Engineer: The target is a sterol-binding domain protein from Thermotogae.

Target sequence: MTVREAVCKIKSLRAERLSEISGTYMFFIAGGEPSKFAVEILDGRLEVYEEDKPSDCSISTDLETFEGIVGGAVNPFAAFMSGKLKISGDLTFAMKLNKLLGGE

Starting minibinder sequence: SPLERRVTRAAEEYFDRFMSLSAKGELTKAKMREMYEEKVDPLPPEQQKIFLKALLPAFRRQVKEAKAAKKAAQ

Computed backbone of the complex, before any changes:
């Protein structure tokens, strides 16, 4: 699964709740292509950048975990709790991330 | 159901331990994995679902309380 495909799925899942998850999220995906990208959510819009961006929250994980989360096979909260998903930044963004990735 | 209540209680105990370790500065990535492997991985899949479903609201509430406390301190 490409990052582009993942982002399209995220957009479709959370279109009406974007105001609840506003912020800039920087992803580092070991083994991914691209291995890094930023998702900026502002004013009901979602933009993706394949470069480093100043962010409120950075997320580090591997490709397998990321693909599992986006594909619905892995609960993002479970990944966080088990240490498969490292989150840096304010913990409030961890809950926004859960909503972003298809969680509750 | 009796099963759901039992698993929910276990999840609440897990949350209490998680927060206790966090407050002591002892909640490392390795410790999180150890606790999860000990308490969640052995559960049947449906019980794991119940466990996580019970755990998420507690975390959401704690995050909300932490955000409110940070704002009040500003």
């Amino acid at each position: 699964m490409t990052v582009r495909e993942a982002v399209c799925k995220i957009k479709s899942l959370r279109a009406e709740r974007l105001s609840e998850i506003s912020g800039t999220y920087m992803f580092f995906i070991a083994g991914g292509e691209p291995s890094k990208f930023a998702v900026e959510i502002l004013d009901g819009r979602l933009e993706v950048y394949e470069e480093d961006k100043p962010s409120d929250c950075s997320i580090s994980t591997d490709l397998e975990t990321f693909e599992g989360i986006v594909g619905g096979a892995v609960n993002p909260f479970a990944a966080f709790m088990s240490g498969k998903l490292k989150i840096s930044g304010d913990l409030t963004f961890a809950m926004k991330l859960n909503k972003l990735l298809g969680g509750e | 159901s009796p099963l759901e209540r039992r698993v929910t209680r276990a999840a609440e105990e897990y949350f209490d331990r998680f927060m206790s370790l966090s407050a002591k500065g002892e909640l490392t990535k390795a410790k999180m994995r150890e606790m999860y492997e000990e308490k969640v991985d052995p559960l049947p899949p449906e019980q794991q679902k119940i466990f996580l479903k019970a755990l998420l609201p507690a975390f959401r509430r704690q995050v909300k309380e932490a955000k409110a406390a940070k704002k009040a301190a500003q």

Analyst: All structures and binding outcomes here are computed predictions, not laboratory measurements.

Engineer: The first round is Phe18Val, with the starting design as the reference. In the binder's first helix, Phe18 rests against target Met81. What does valine do?

Analyst: Predicted binding is greatly reduced, and the binder has no reliable placement on the target. Valine is still hydrophobic, but probably too short to cover the methionine as the ring does.

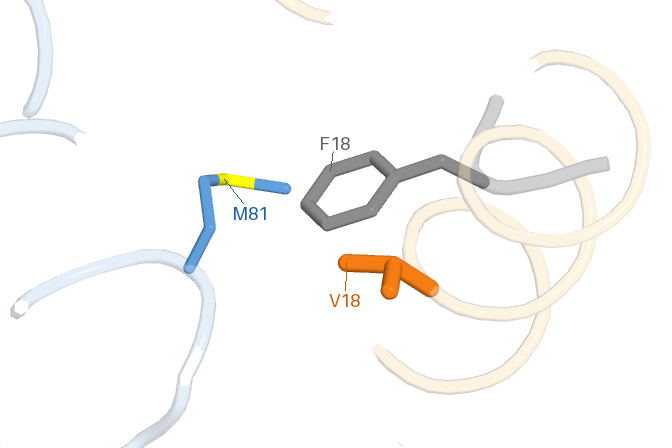
Phe18Val beside target Met81, with the old side chain in gray, the new one in orange and target residues in blue. These views use one predicted model apiece and draw its polar contacts as dashes; the text follows the consensus of the predictions, so the two can differ.

Engineer: Tyr14, on the same helix, only grazes target Met81. How does Tyr14Ser fare?

Analyst: It is expected to hurt badly, and no dependable bound arrangement emerges. Such a light contact hardly explains that, though the ring might also support the binder's own fold.

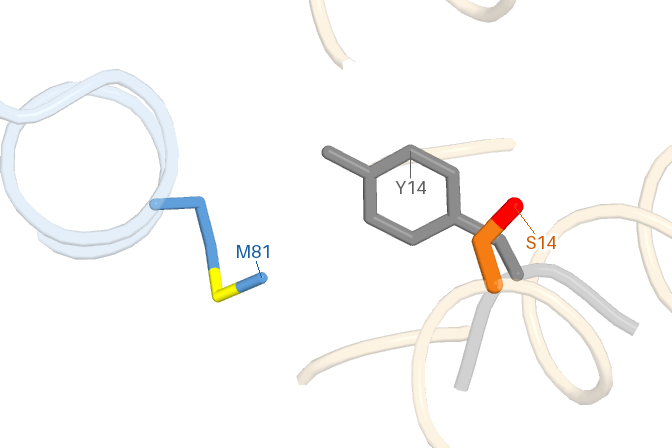
Tyr14Ser near target Met81, with the variant overlaid on the reference pose.

Engineer: In the binder's second helix, Tyr36 lies against target Ala78, Met81 and Ser82. What about Tyr36Glu?

Analyst: Predicted binding is sharply reduced, leaving the docking uncertain. Glutamate replaces a broad ring with a negative charge, likely a poor match for this largely nonpolar patch.

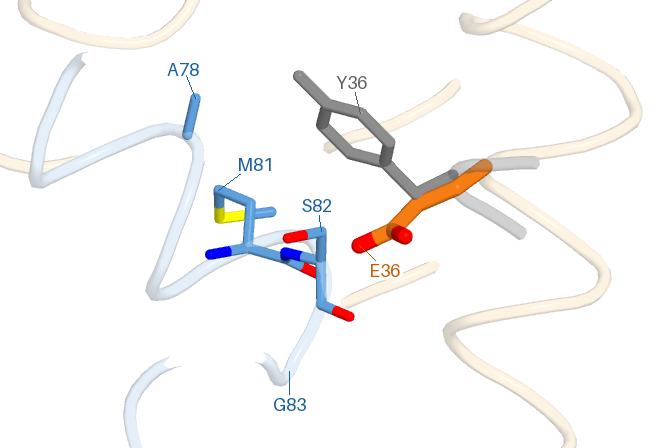
Tyr36Glu overlaid on the reference pose, with target Ala78, Met81, Ser82 and Gly83.

Engineer: One turn away, binder Met32 touches target Phe80 and Met81. What happens with Met32Trp?

Analyst: This mutation is expected to hurt severely. The complex has no trustworthy geometry, so I can only infer that a rigid, bulky indole cannot fit where flexible methionine does.

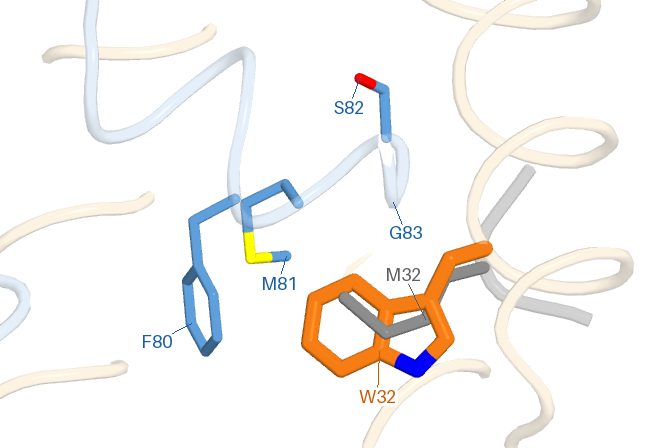
Met32Trp with target Phe80, Met81, Ser82 and Gly83.

Engineer: Back at binder Phe18, which leans on target Met81, what does Phe18Asp give?

Analyst: A large reduction in predicted binding, with no settled pose. Burying a charge beside methionine is costly, but since valine also does poorly, the shared problem is probably loss of the large ring.

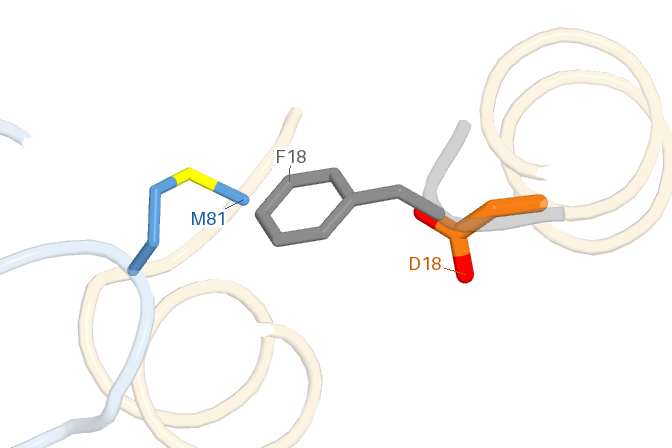
Phe18Asp superimposed on the reference pose beside target Met81.

Engineer: Val63, in the binder's third helix, meets target Leu91 and Thr92. How does Val63Leu compare?

Analyst: Predicted binding is essentially unchanged, so valine stays. Leucine touches target Leu91 but not Thr92. Binder Leu52 gains target Phe77, while binder Met32 and Lys67 lose target Phe80 and Thr92, respectively. Either branched hydrophobic residue seems adequate here.

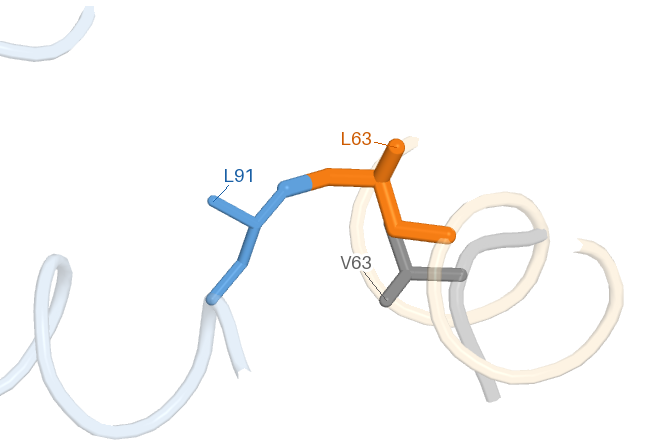
Val63Leu beside target Leu91, with the reference binder laid onto the new pose.

Engineer: What if Tyr36Asn replaces the ring that covers target Ala78, Met81 and Ser82?

Analyst: That is expected to hurt greatly, and the binder's position becomes unclear. Asparagine is neutral, so charge cannot be the only difficulty at this site. Both it and glutamate lack tyrosine's broad packing surface.

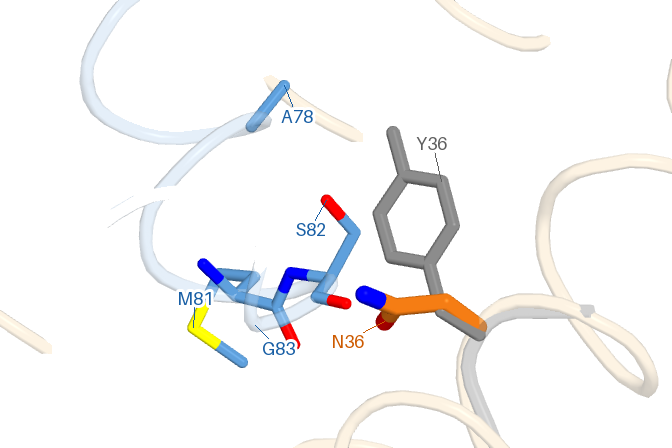
Tyr36Asn overlaid on the reference pose, alongside target Ala78, Met81, Ser82 and Gly83.

Engineer: Arg60, in the binder's third helix, lies against target Glu104 and hydrogen-bonds to its backbone. What comes of Arg60Val?

Analyst: Predicted binding is improved, and this variant becomes the reference. Valine trades those contacts for target Met95. Binder Phe59 gains target Phe80, and binder Lys67 leaves target Thr92 for a salt bridge with Asp90. A compact hydrophobic contact may be worth more than a hydrogen bond from a flexible arginine to the end of the target chain.

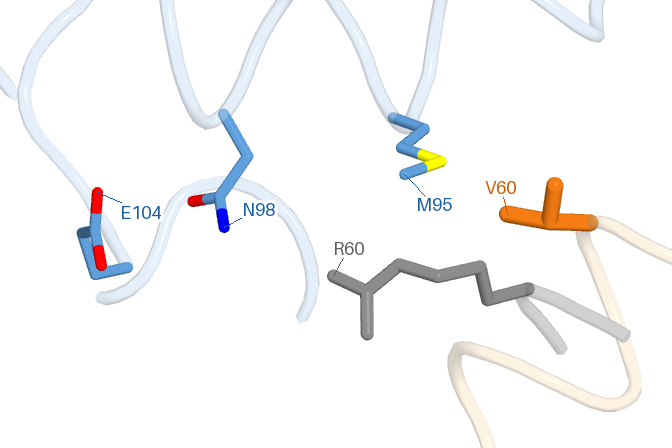
Arg60Val with target Met95, Asn98 and Glu104.

Engineer: In the binder's second helix, Arg33 shares a backbone-to-backbone hydrogen bond with target Ser82. What does Arg33Ala do?

Analyst: It leaves predicted binding about the same and is not carried forward. Alanine makes the same bond, which needs only main-chain atoms, so the arginine side chain seems to add little.

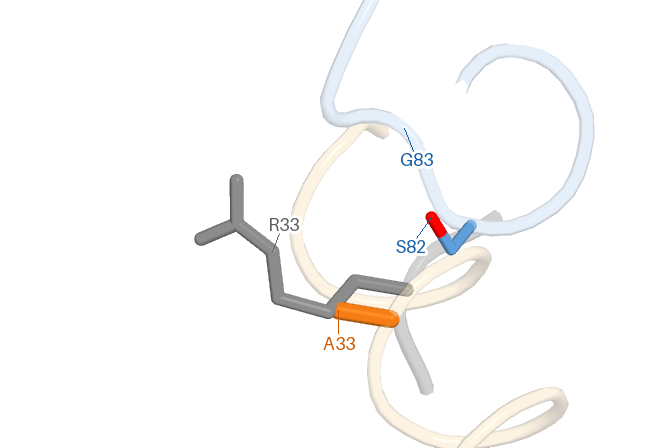
Arg33Ala near target Ser82 and Gly83.

Engineer: Phe15, in the binder's first helix, has no consistent contact with the target. And Phe15Ile?

Analyst: It is expected to help, and it joins Arg60Val in the reference. Isoleucine only brushes target Met81, but binder Leu56 now reaches target Ala94 and Asn98, and binder Phe59 reaches target Leu91. The backbone bond from binder Arg33 is lost. The benefit may be indirect, with a smaller side chain letting the helices settle differently.

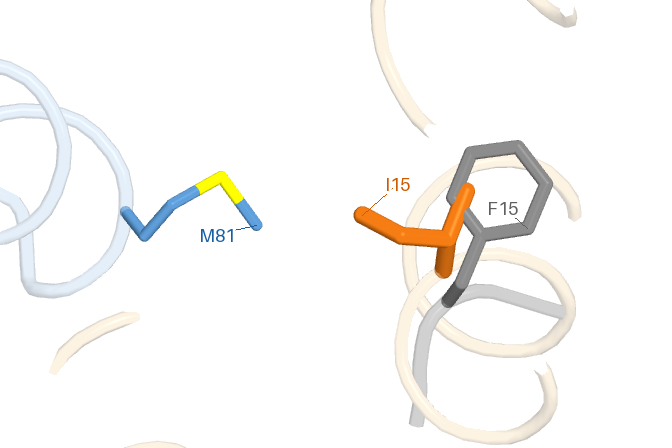
Phe15Ile beside target Met81.

Engineer: Lys29, in the binder's second helix, sits against Gly83 in a target loop. How does Lys29Ser turn out?

Analyst: There is no appreciable change in predicted binding, and lysine stays. Serine touches target Lys86 instead. Binder Met19 and Phe59 pick up target Leu91 and Met95, respectively, while binder Tyr36, Leu55 and Leu56 lose some packing. Those changes may offset each other.

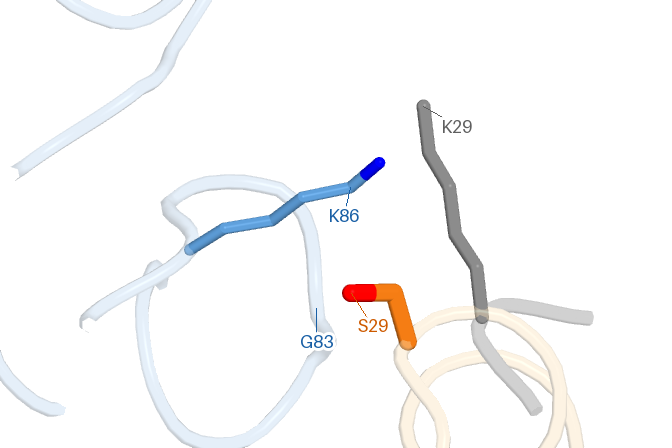
Lys29Ser with target Gly83 and Lys86.

Engineer: Phe59, in the binder's third helix, sits among target Phe77, Phe80, Leu91 and Ala94. What follows from Phe59Asn?

Analyst: Predicted binding is heavily reduced. The binder adopts a different pose, with asparagine against target Met95. A small polar amide presumably cannot fill the hydrophobic hollow that holds the ring.

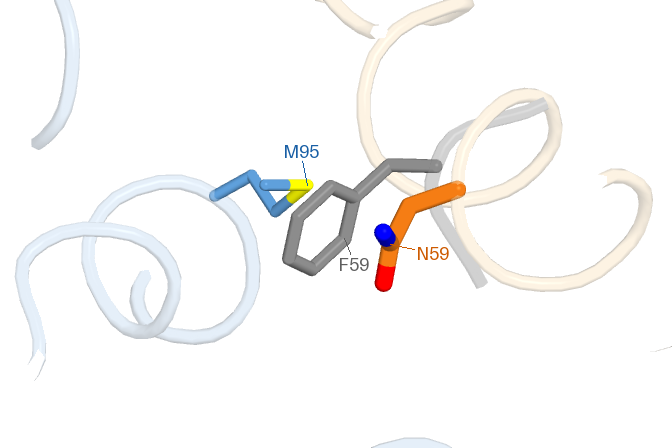
Phe59Asn near target Met95, with the reference binder superimposed on the new pose.

Engineer: Binder Tyr36 still covers target Ala78, Met81 and Ser82. What is the outlook for Tyr36Met?

Analyst: It is expected to hurt a great deal. Methionine keeps target Met81 and Ser82 but misses Ala78. Binder Met32 swaps target Phe80 for Ser82, and binder Leu55 and Leu56 lose target Met81 and Ala94, respectively. Taken with glutamate and asparagine, this suggests the site needs the ring's shape as well as its hydrophobicity.

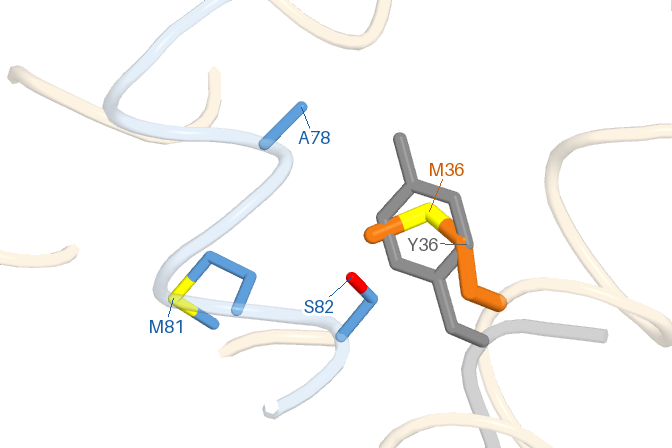
Tyr36Met with target Ala78, Met81 and Ser82.

Engineer: Leu56, in the binder's third helix, touches target Phe77, Ala94, Met95 and Asn98. What about Leu56Gly?

Analyst: Predicted binding is reduced, so leucine remains. Glycine only skims target Phe77 and Met95, probably leaving a gap where leucine bridges two helical stretches of the target.

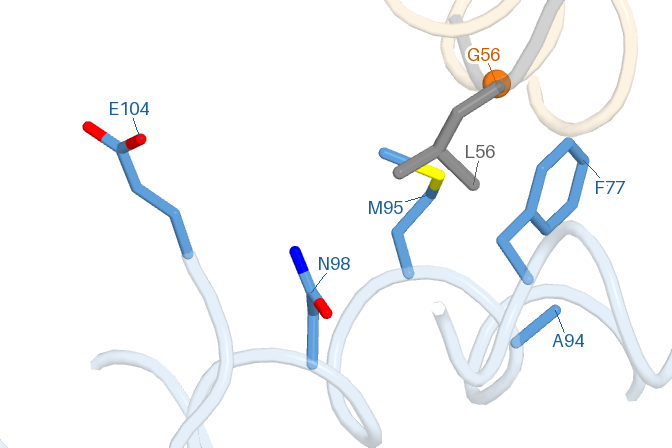
Leu56Gly with target Phe77, Ala94, Met95, Asn98 and Glu104.

Engineer: How does Phe59Asp do, replacing the ring between target Phe77, Phe80, Leu91 and Ala94?

Analyst: It is expected to hurt severely. Aspartate finds no lasting partner and the pose shifts. Binder Tyr14 moves from target Met81 to Phe77, while binder Phe18 leaves target Phe80 and Met81 for Met95, which binder Ile15 also meets. As with asparagine, a short, water-loving side chain seems unable to anchor this site.

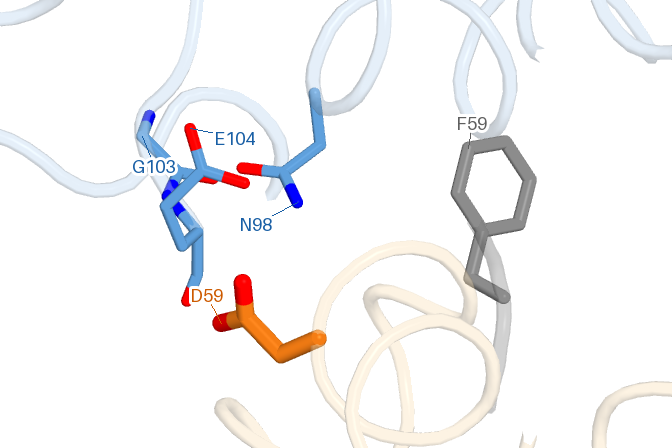
Phe59Asp with target Asn98, Gly103 and Glu104, the reference binder overlaid on the new pose.

Engineer: Leu52, in the binder's third helix, rests on target Ala78. What does Leu52His bring?

Analyst: Predicted binding is greatly reduced. Histidine still touches that alanine, but binder Leu56 loses target Ala94 and Asn98. A polar ring may suit this nonpolar spot poorly, although the contacts explain the size of the effect only in part.

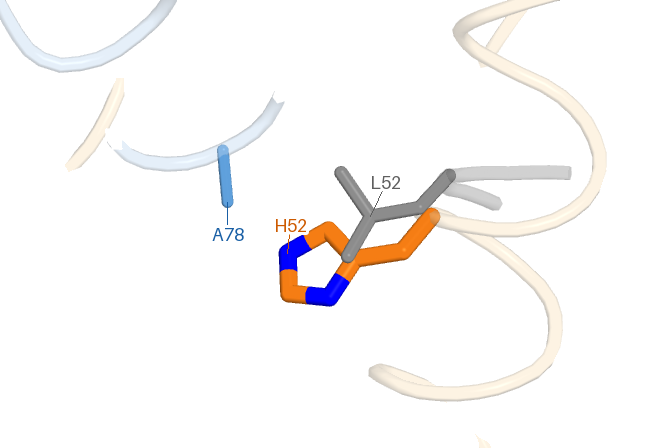
Leu52His beside target Ala78.

Engineer: A turn along, binder Leu55 contacts target Phe77 and Met81. What happens with Leu55Gly?

Analyst: Predicted binding is greatly improved, and the mutation enters the reference. Glycine makes only glancing contact with target Phe77. Binder Pro57 gains target Met95, while binder Met32 loses target Phe80. Glycine usually destabilizes a helix, but removing leucine may relieve crowding and let this one sit closer. The contacts alone do not account for so large a gain.

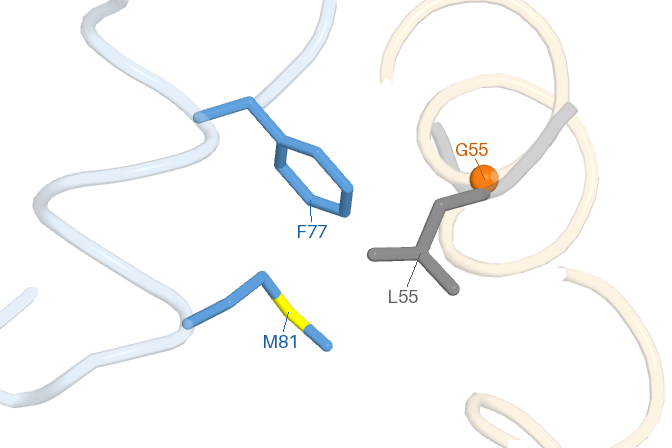
Leu55Gly with target Phe77 and Met81.

Engineer: In that reference, binder Phe59 still meets target Phe77, Phe80, Leu91 and Ala94. How does Phe59Met compare?

Analyst: It is expected to hurt badly, so phenylalanine stays. Methionine keeps target Phe77 and Phe80 but loses Leu91 and Ala94. Since polar, charged and flexible hydrophobic replacements all fare poorly, the ring's breadth probably matters.

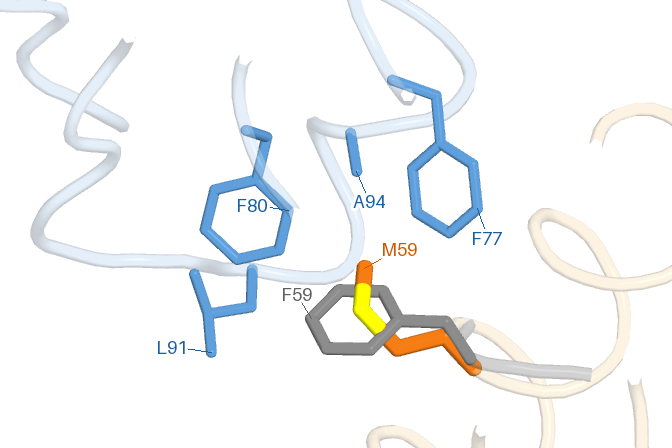
Phe59Met among target Phe77, Phe80, Leu91 and Ala94.

Engineer: Which design comes out best overall?

Analyst: The one carrying Phe15Ile/Leu55Gly/Arg60Val. Its predicted binding is greatly improved over the start, and its interface is modelled with confidence.

Its sequence: SPLERRVTRAAEEYIDRFMSLSAKGELTKAKMREMYEEKVDPLPPEQQKIFLKAGLPAFVRQVKEAKAAKKAAQ

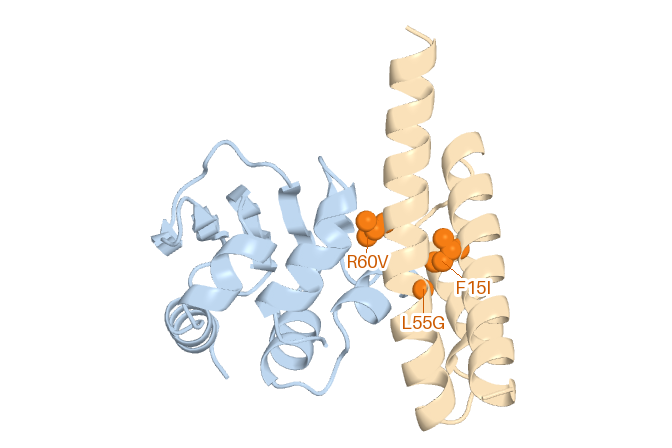
The whole final complex, with the target in pale blue, the binder in pale orange and Phe15Ile/Leu55Gly/Arg60Val marked by orange spheres.

Engineer: What does this target want from a binder?

Analyst: The predictions favor a closely fitted hydrophobic face built around aromatic rings. Binder Phe59 spans target Phe77, Phe80, Leu91 and Ala94, while binder Tyr14, Phe18 and Tyr36 gather around target Met81, joined by the binder's flexible Met32. Leucines suit binder position 52, against target Asn75 and Ala78, and position 56, between target Phe77 and Met95.

Beside those anchors, smaller binder residues are favored: isoleucine at 15, glycine at 55 and valine at 60, which meets target Thr92 and Met95. Positions 29, 33 and 63 tolerate the replacements tried. Binder Lys67 pairs with target Asp90, though no round isolates that salt bridge's value.

The predictions argue against removing the rings at binder positions 14, 18, 36 and 59, enlarging 32 to tryptophan, putting histidine at 52 or stripping the side chain from 56. Polar or charged residues are disfavored at the aromatic anchors, and even hydrophobic substitutes are expected to hurt when they lack the shape to fill the site.